Researcher: What is the target, and which part of it does the binder face?

Modeller: It is a Nudix hydrolase domain-containing protein from Bacillales, and the sequence may be one domain of it. Nudix enzymes typically cleave nucleoside diphosphates linked to another group. The site combines a helix, two strand segments and two loops.

Researcher: These are the starting sequences.
Target: MMIDDMEIHYNQCPESYQYVLVVLYYKDQFVFVKNKKRKWEFTGGKKEDGETILEVAKREAWEEAGAVIENIQVVGYYTLTNHENVIISAAEVLYFEDIPAFSETTEVRLSTTLPSEEELSFTDGIYKSIFSHIKEHGYES
Starting binder, a 92-residue minibinder: SEEEEEEFEELVRRFRELFEKIRGNVSVRRLFFDIFYNFAVIYRLSDDPADRERAFRIAREAIDALEEGRFEELRELREESEEALEEVLRRR

Modeller: On the target, the helix offers E55, K58, R59, W62 and E63. The strands offer A67 to E70 plus L94 and Y95, and the loops offer E48 to E51 and E97 to F102. So the surface is rich in acids, with greasy and aromatic patches between them. The binder meets it with its first two helices. All structures and binding effects here are computed, not measured, and only experiments could confirm them.

Researcher: Start with F33L. F33 is on the binder's second helix. What does this swap do?

Modeller: The predicted effect is strongly negative, so the starting sequence stays the working design. F33 rests on target K58, R59 and W62. For the mutant, the model settles on no reliable placement, so L33 has no contacts to read. Leucine is smaller and lacks the aromatic ring, which may matter beside W62.

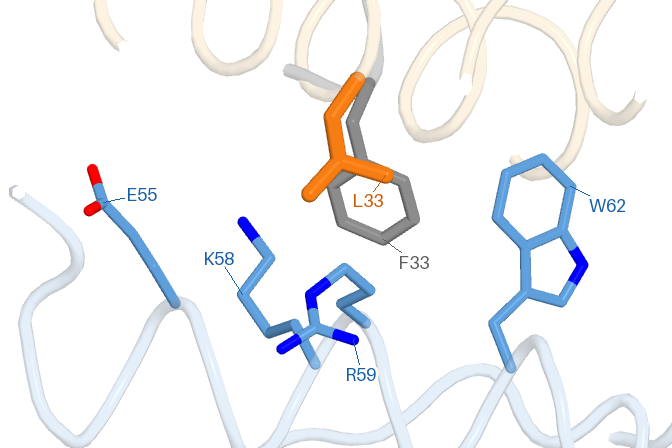
F33L, with the old side chain in gray, the new one in orange and target residues E55, K58, R59 and W62 in blue. The close-ups each come from a single predicted structure, whose polar contacts are dashed; some don't hold up in repeat predictions, and the text doesn't count them.

Researcher: Next, R44K, further along the same helix. Both residues are positively charged. Does it matter?

Modeller: It does: the predicted effect is strongly positive, and K44 joins the working design. R44 touches only target Y95, while K44 lies against both L94 and Y95. Elsewhere, binder F19 gains W62 and F102 but leaves R59, and E20's side chain gains a hydrogen bond to the backbone of A101. R16 loses its hydrogen bond to the backbone of D98 and its contact with P100. Lysine's slimmer end may fit better beside L94, though these modest changes don't fully explain so large a gain.

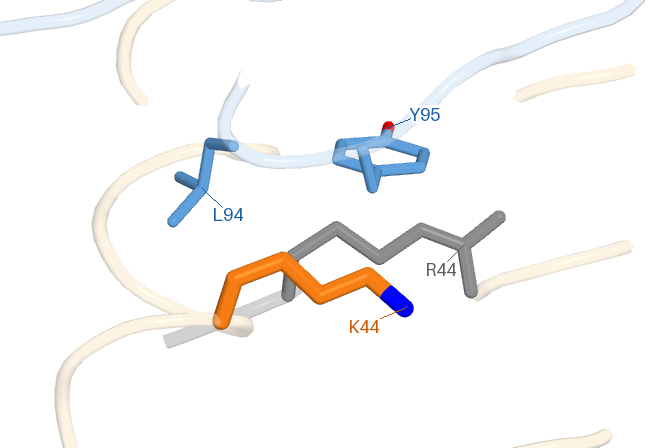
R44K beside target residues L94 and Y95.

Researcher: Now three swaps together: R16Y on the first helix, with V41E and K44R on the second.

Modeller: This mutant's predicted effect is strongly negative, and the working design keeps R16, V41 and K44. There, R16 forms a salt bridge with target D98, V41 sits against L94, and K44 covers L94 and Y95. The mutant has no dependable pose, so none of the replacements shows contacts. Placing a charged glutamate where valine meets greasy L94 looks unfavorable, but the three swaps can't be separated.

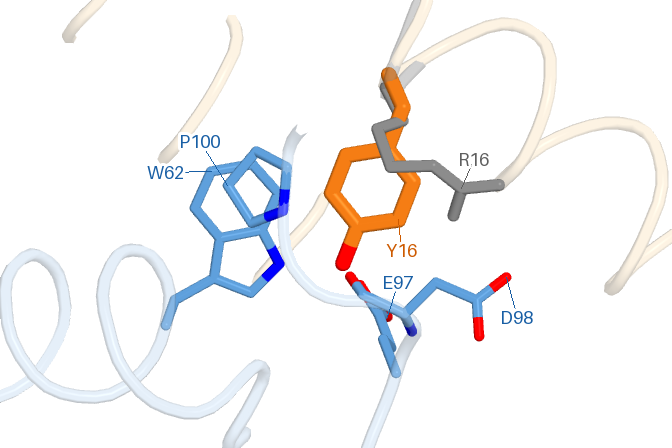
R16Y, laid onto the earlier design's pose, near target residues W62, E97, D98 and P100.

Researcher: What about R30Q, on the second helix where it faces the acidic loop?

Modeller: Here the predicted effect is plainly negative, so R30 stays. Its side chain hydrogen-bonds to the backbone of target G50, lies along E51 and forms a salt bridge with E55. Q30 only grazes E51 and E55. Neighboring R29 picks up a salt bridge with E51 but ends up near the like-charged R59, and E20 loses its bond to A101. The likely reason is charge: neutral glutamine can't form a salt bridge with E55.

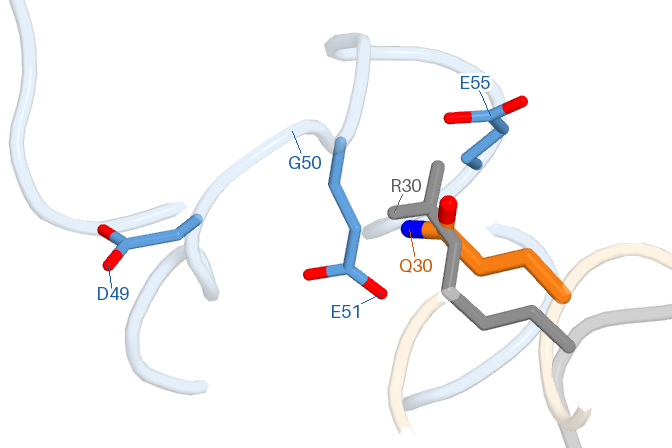
R30Q near target residues D49, G50, E51 and E55.

Researcher: Try another trio: F33Q and Y37N on the second helix, and R92M in the loop at the binder's end.

Modeller: The predicted effect is strongly negative, and nothing carries over. In the working design, F33 covers target K58, R59 and W62. Y37 lies on K58 and V68 while its side chain hydrogen-bonds to the backbone of I69, and R92 forms a salt bridge with E70. Again the mutant yields no trustworthy pose. Two aromatic side chains give way to smaller polar ones, a plausible cause, but the trio doesn't show which swap does the harm.

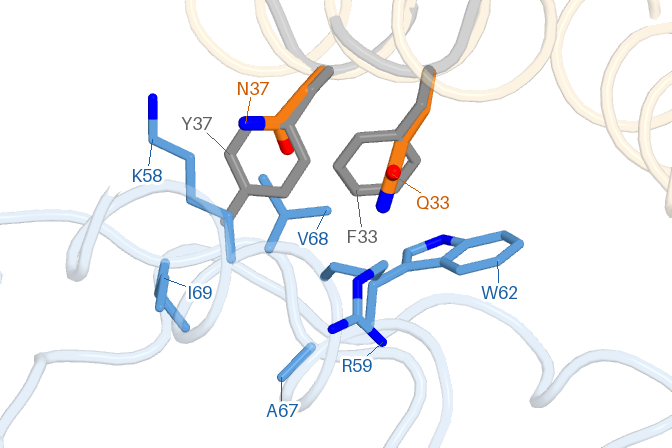
F33Q and Y37N, laid onto the earlier design's pose, near target residues K58, R59, W62, A67, V68 and I69.

Researcher: Back to position 30, this time with a greasy residue: R30V.

Modeller: A strongly negative predicted effect, so R30 remains in the working design. V30 still touches target E55, but the salt bridge to it is gone, as are the hydrogen bond to the backbone of G50 and the contact with E51. R16 gains a hydrogen bond to the backbone of D98, while E20 loses A101 and R23 loses F102. Valine brings neither charge nor polarity to an acidic patch, which probably explains much of the loss.

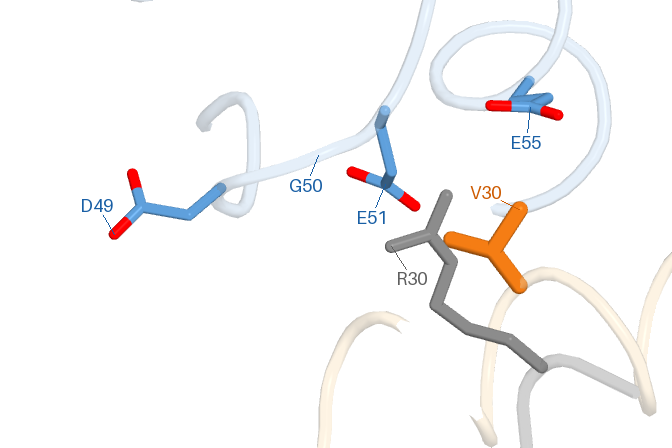
R30V near target residues D49, G50, E51 and E55.

Researcher: And K44M? It drops the charge but keeps a long, flexible chain.

Modeller: The predicted effect is strongly negative; K44 stays. M44 keeps target Y95 but loses L94. That is the same narrower contact the original arginine makes, so reaching both residues may be part of lysine's advantage. One lost contact is still a thin explanation for a drop this large.

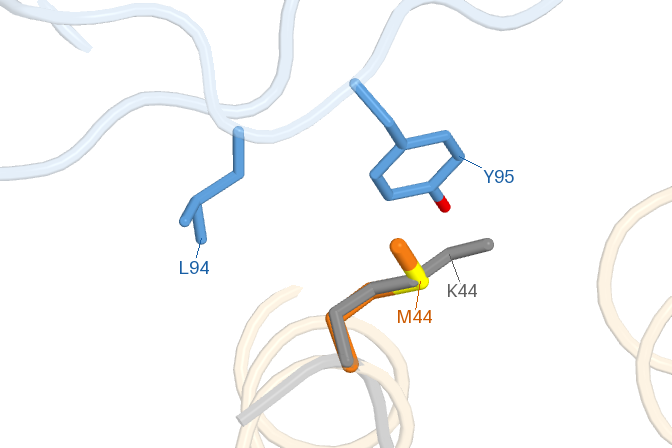
K44M beside target residues L94 and Y95.

Researcher: F33L was tried before K44 came in. What happens to that swap in the present working design?

Modeller: It is negative again, though plainly rather than strongly so, and F33 is kept. This time the pose can be read: L33 holds on to target R59 but loses K58 and W62. R16 gains the backbone of D98, R30 gains contact with G50 and Y37 gains I69, while E20 loses A101. Those gains don't appear to make up for the smaller, non-aromatic side chain.

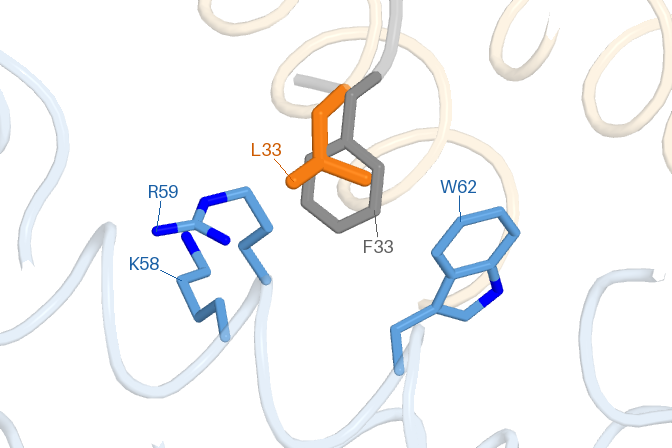
F33L in the K44 background, near target residues K58, R59 and W62.

Researcher: V41W would put a much larger side chain against the strands. Does that help?

Modeller: No, the predicted effect is strongly negative, and V41 stays. Locally the swap looks generous: valine touches only target L94, whereas W41 reaches V68, E70 and L94. Yet F19 and R23 both lose F102, and E20 loses its bond to A101, with only a bond from R16 to the backbone of D98 in return. Tryptophan's bulk may gain local contact at the expense of the first helix.

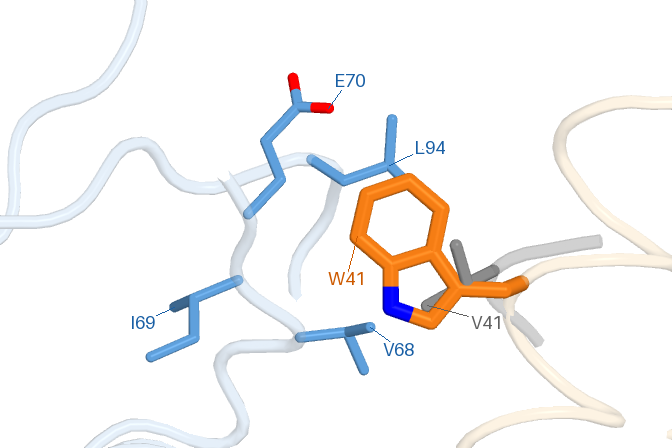
V41W near target residues V68, I69, E70 and L94.

Researcher: Turn to the first helix, then. F19Y adds a single hydroxyl group.

Modeller: That gives a strongly positive predicted effect, and Y19 enters the working design alongside K44. F19 lies against target W62 and F102. Y19 keeps both, touches E63 and forms a hydrogen bond with it. R29 also gains a salt bridge with E51, though it sits near like-charged R59; R30 gains G50, and E20 loses A101. The simplest reading is that tyrosine keeps the aromatic ring and adds a polar group that E63 can use.

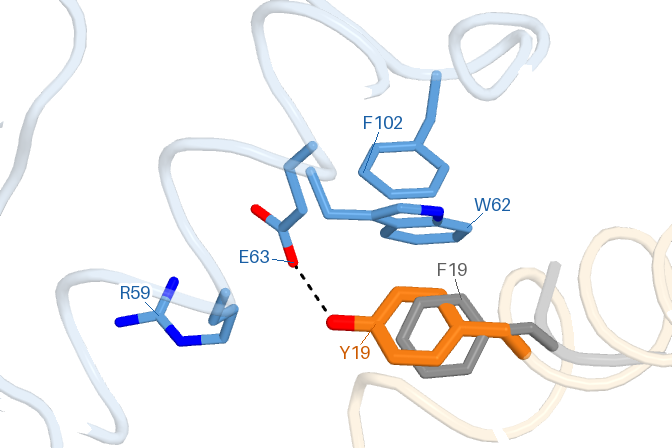
F19Y near target residues R59, W62, E63 and F102.

Researcher: R16S removes a charge from the first helix. What is the cost?

Modeller: Almost nothing: the predicted effect is neutral, and the working design is unchanged. R16 touches target W62, D98 and P100 and forms a salt bridge with D98. S16 keeps only W62. That salt bridge seems to add little here.

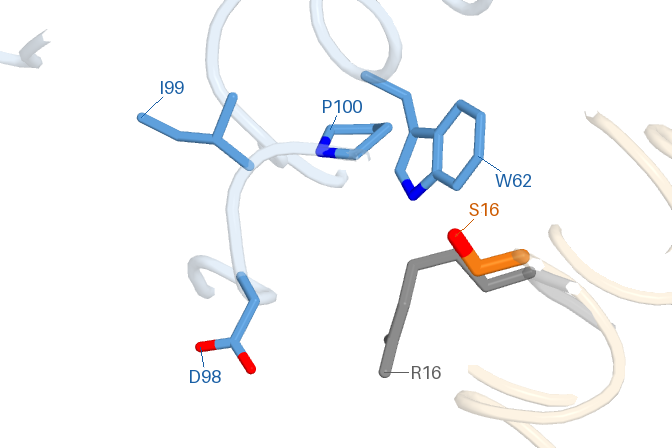
R16S near target residues W62, D98, I99 and P100.

Researcher: Could position 19 take a larger aromatic residue, as in Y19W?

Modeller: The predicted effect is strongly negative, so Y19 stays. W19 keeps target W62 and F102 and gains R59, but gives up E63 and the hydrogen bond to it. Further away, V12 loses E97, R16 loses its salt bridge with D98, and K44 loses L94; R16 gains only the backbone of D98. Tryptophan is bulkier and lacks tyrosine's hydroxyl, and either difference could contribute.

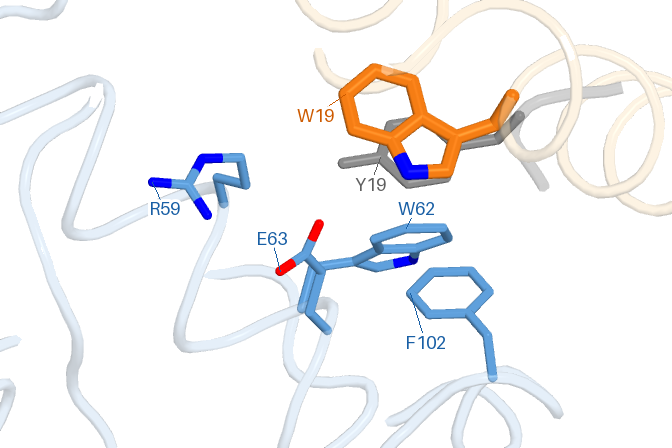
Y19W near target residues R59, W62, E63 and F102.

Researcher: Position 16 again, keeping the charge this time: R16K.

Modeller: The predicted effect is neutral, and R16 is retained. K16 stays on target W62, trades the salt bridge with D98 for one with E97, and hydrogen-bonds to the backbone of D98. R29 gains R59 and V12 loses E97. One set of polar contacts replaces another, with no clear net change.

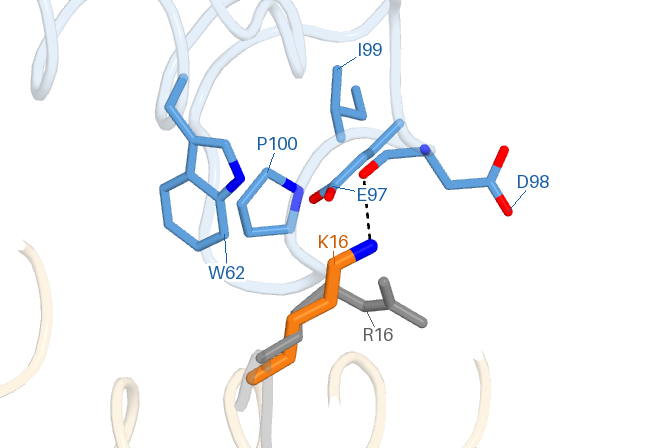
R16K near target residues W62, E97, D98, I99 and P100.

Researcher: And R16A, which leaves hardly any side chain?

Modeller: Neutral once more, with no change to the working design. A16 keeps target W62 and loses D98 and P100. Serine, lysine and alanine all score level with arginine in the predictions, so this position looks tolerant.

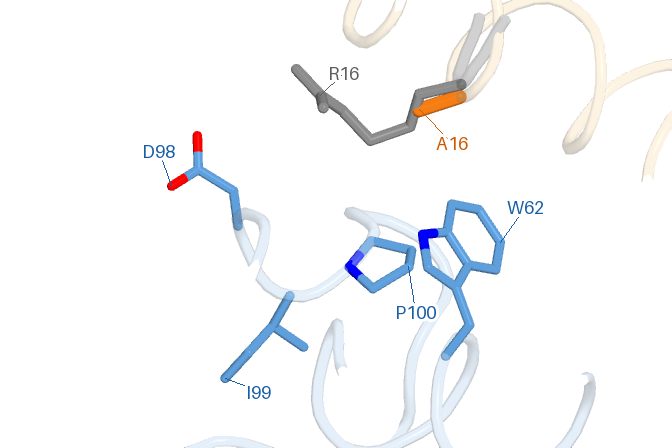
R16A near target residues W62, D98, I99 and P100.

Researcher: R92I isolates the loop position near the binder's end. Does the salt bridge there count?

Modeller: Apparently not much: the predicted effect is neutral, and R92 stays. R92 pairs with target E70, while I92 makes no lasting contact. The pairing seems dispensable, perhaps because it stands alone at the edge of the binder.

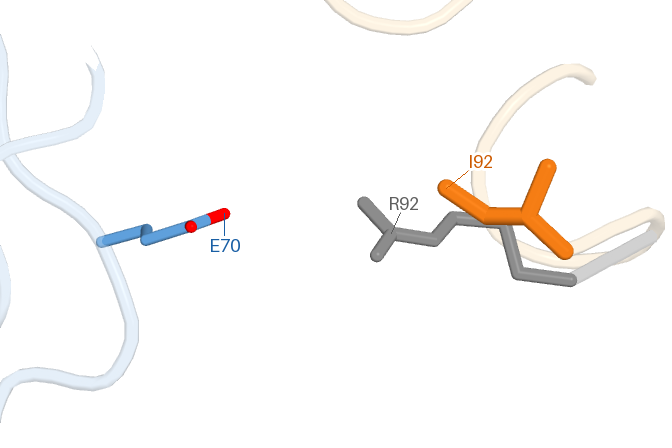
R92I near target residue E70.

Researcher: What about E20Q on the first helix, swapping an acid for its neutral counterpart?

Modeller: The predicted effect is neutral, so E20 is kept. Both side chains rest on target F102. Glutamine is close to glutamate in size, and the negative charge has no evident role in this contact.

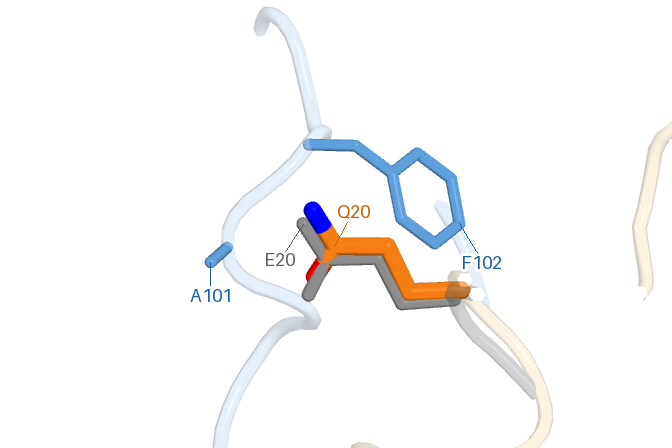
E20Q near target residues A101 and F102.

Researcher: One more combination: F36H and V41T on the second helix, with F56L on the third.

Modeller: The predicted effect is plainly positive, and all three swaps join K44 and Y19 in the working design. F36 makes no steady contact, whereas H36 touches target E97 and hydrogen-bonds to it. T41 only skims V68 and L94, a weaker hold than valine's on L94. Position 56 touches nothing before or after, and R30 loses its packing against G50. The new polar contact at 36 is the clearest visible gain, but the trio doesn't prove it is the cause.

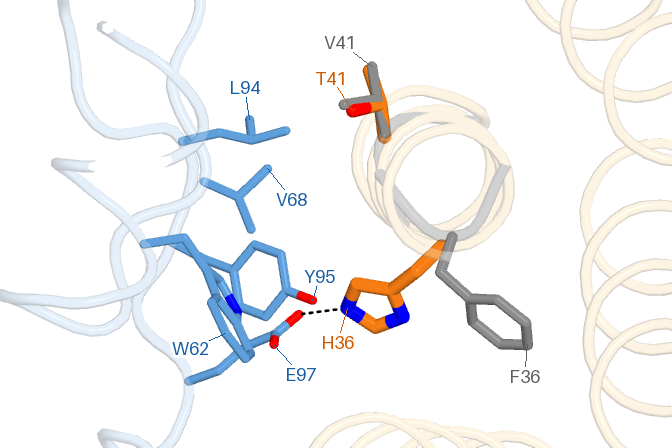
F36H and V41T near target residues W62, V68, L94, Y95 and E97.

Researcher: Which design ends up best overall?

Modeller: This last one, carrying F19Y, F36H, V41T, R44K and F56L. Compared with the start, its predicted effect is strongly positive, and its modelled interface is confident.
Final binder: SEEEEEEFEELVRRFRELYEKIRGNVSVRRLFFDIHYNFATIYKLSDDPADRERALRIAREAIDALEEGRFEELRELREESEEALEEVLRRR

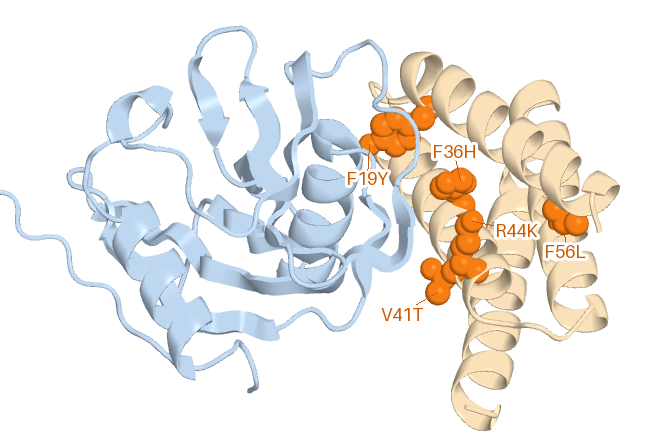
The whole final complex, with the target in pale blue, the binder in pale orange and the side chains that differ from the start as orange spheres.

Researcher: So what does this target want from a binder?

Modeller: The predictions favor two helices that combine aromatic contact with well-placed polar groups. Position 19 does best with tyrosine, which covers target W62 and F102 and bonds to E63; phenylalanine and tryptophan both do worse. Position 33 favors phenylalanine against K58, R59 and W62, since leucine falls short in both backgrounds. Position 30 favors arginine facing G50 and E55, and neutral replacements lose out. Position 44 favors lysine across L94 and Y95, over both arginine and methionine.

Some preferences are less certain. Y37 makes good contacts with K58, V68 and I69, but is tested only within a trio. Histidine at 36, facing E97, is promising but arrives with two other swaps. At 41, tryptophan is best avoided; threonine is accepted as part of that same trio, so its own effect is unknown.

Positions 16, 20 and 92 tolerate the single swaps tried, so they leave room for other design needs. The broader lesson is that added contact isn't automatically better: W41 and W19 each gain a neighbor, yet both are predicted to weaken binding.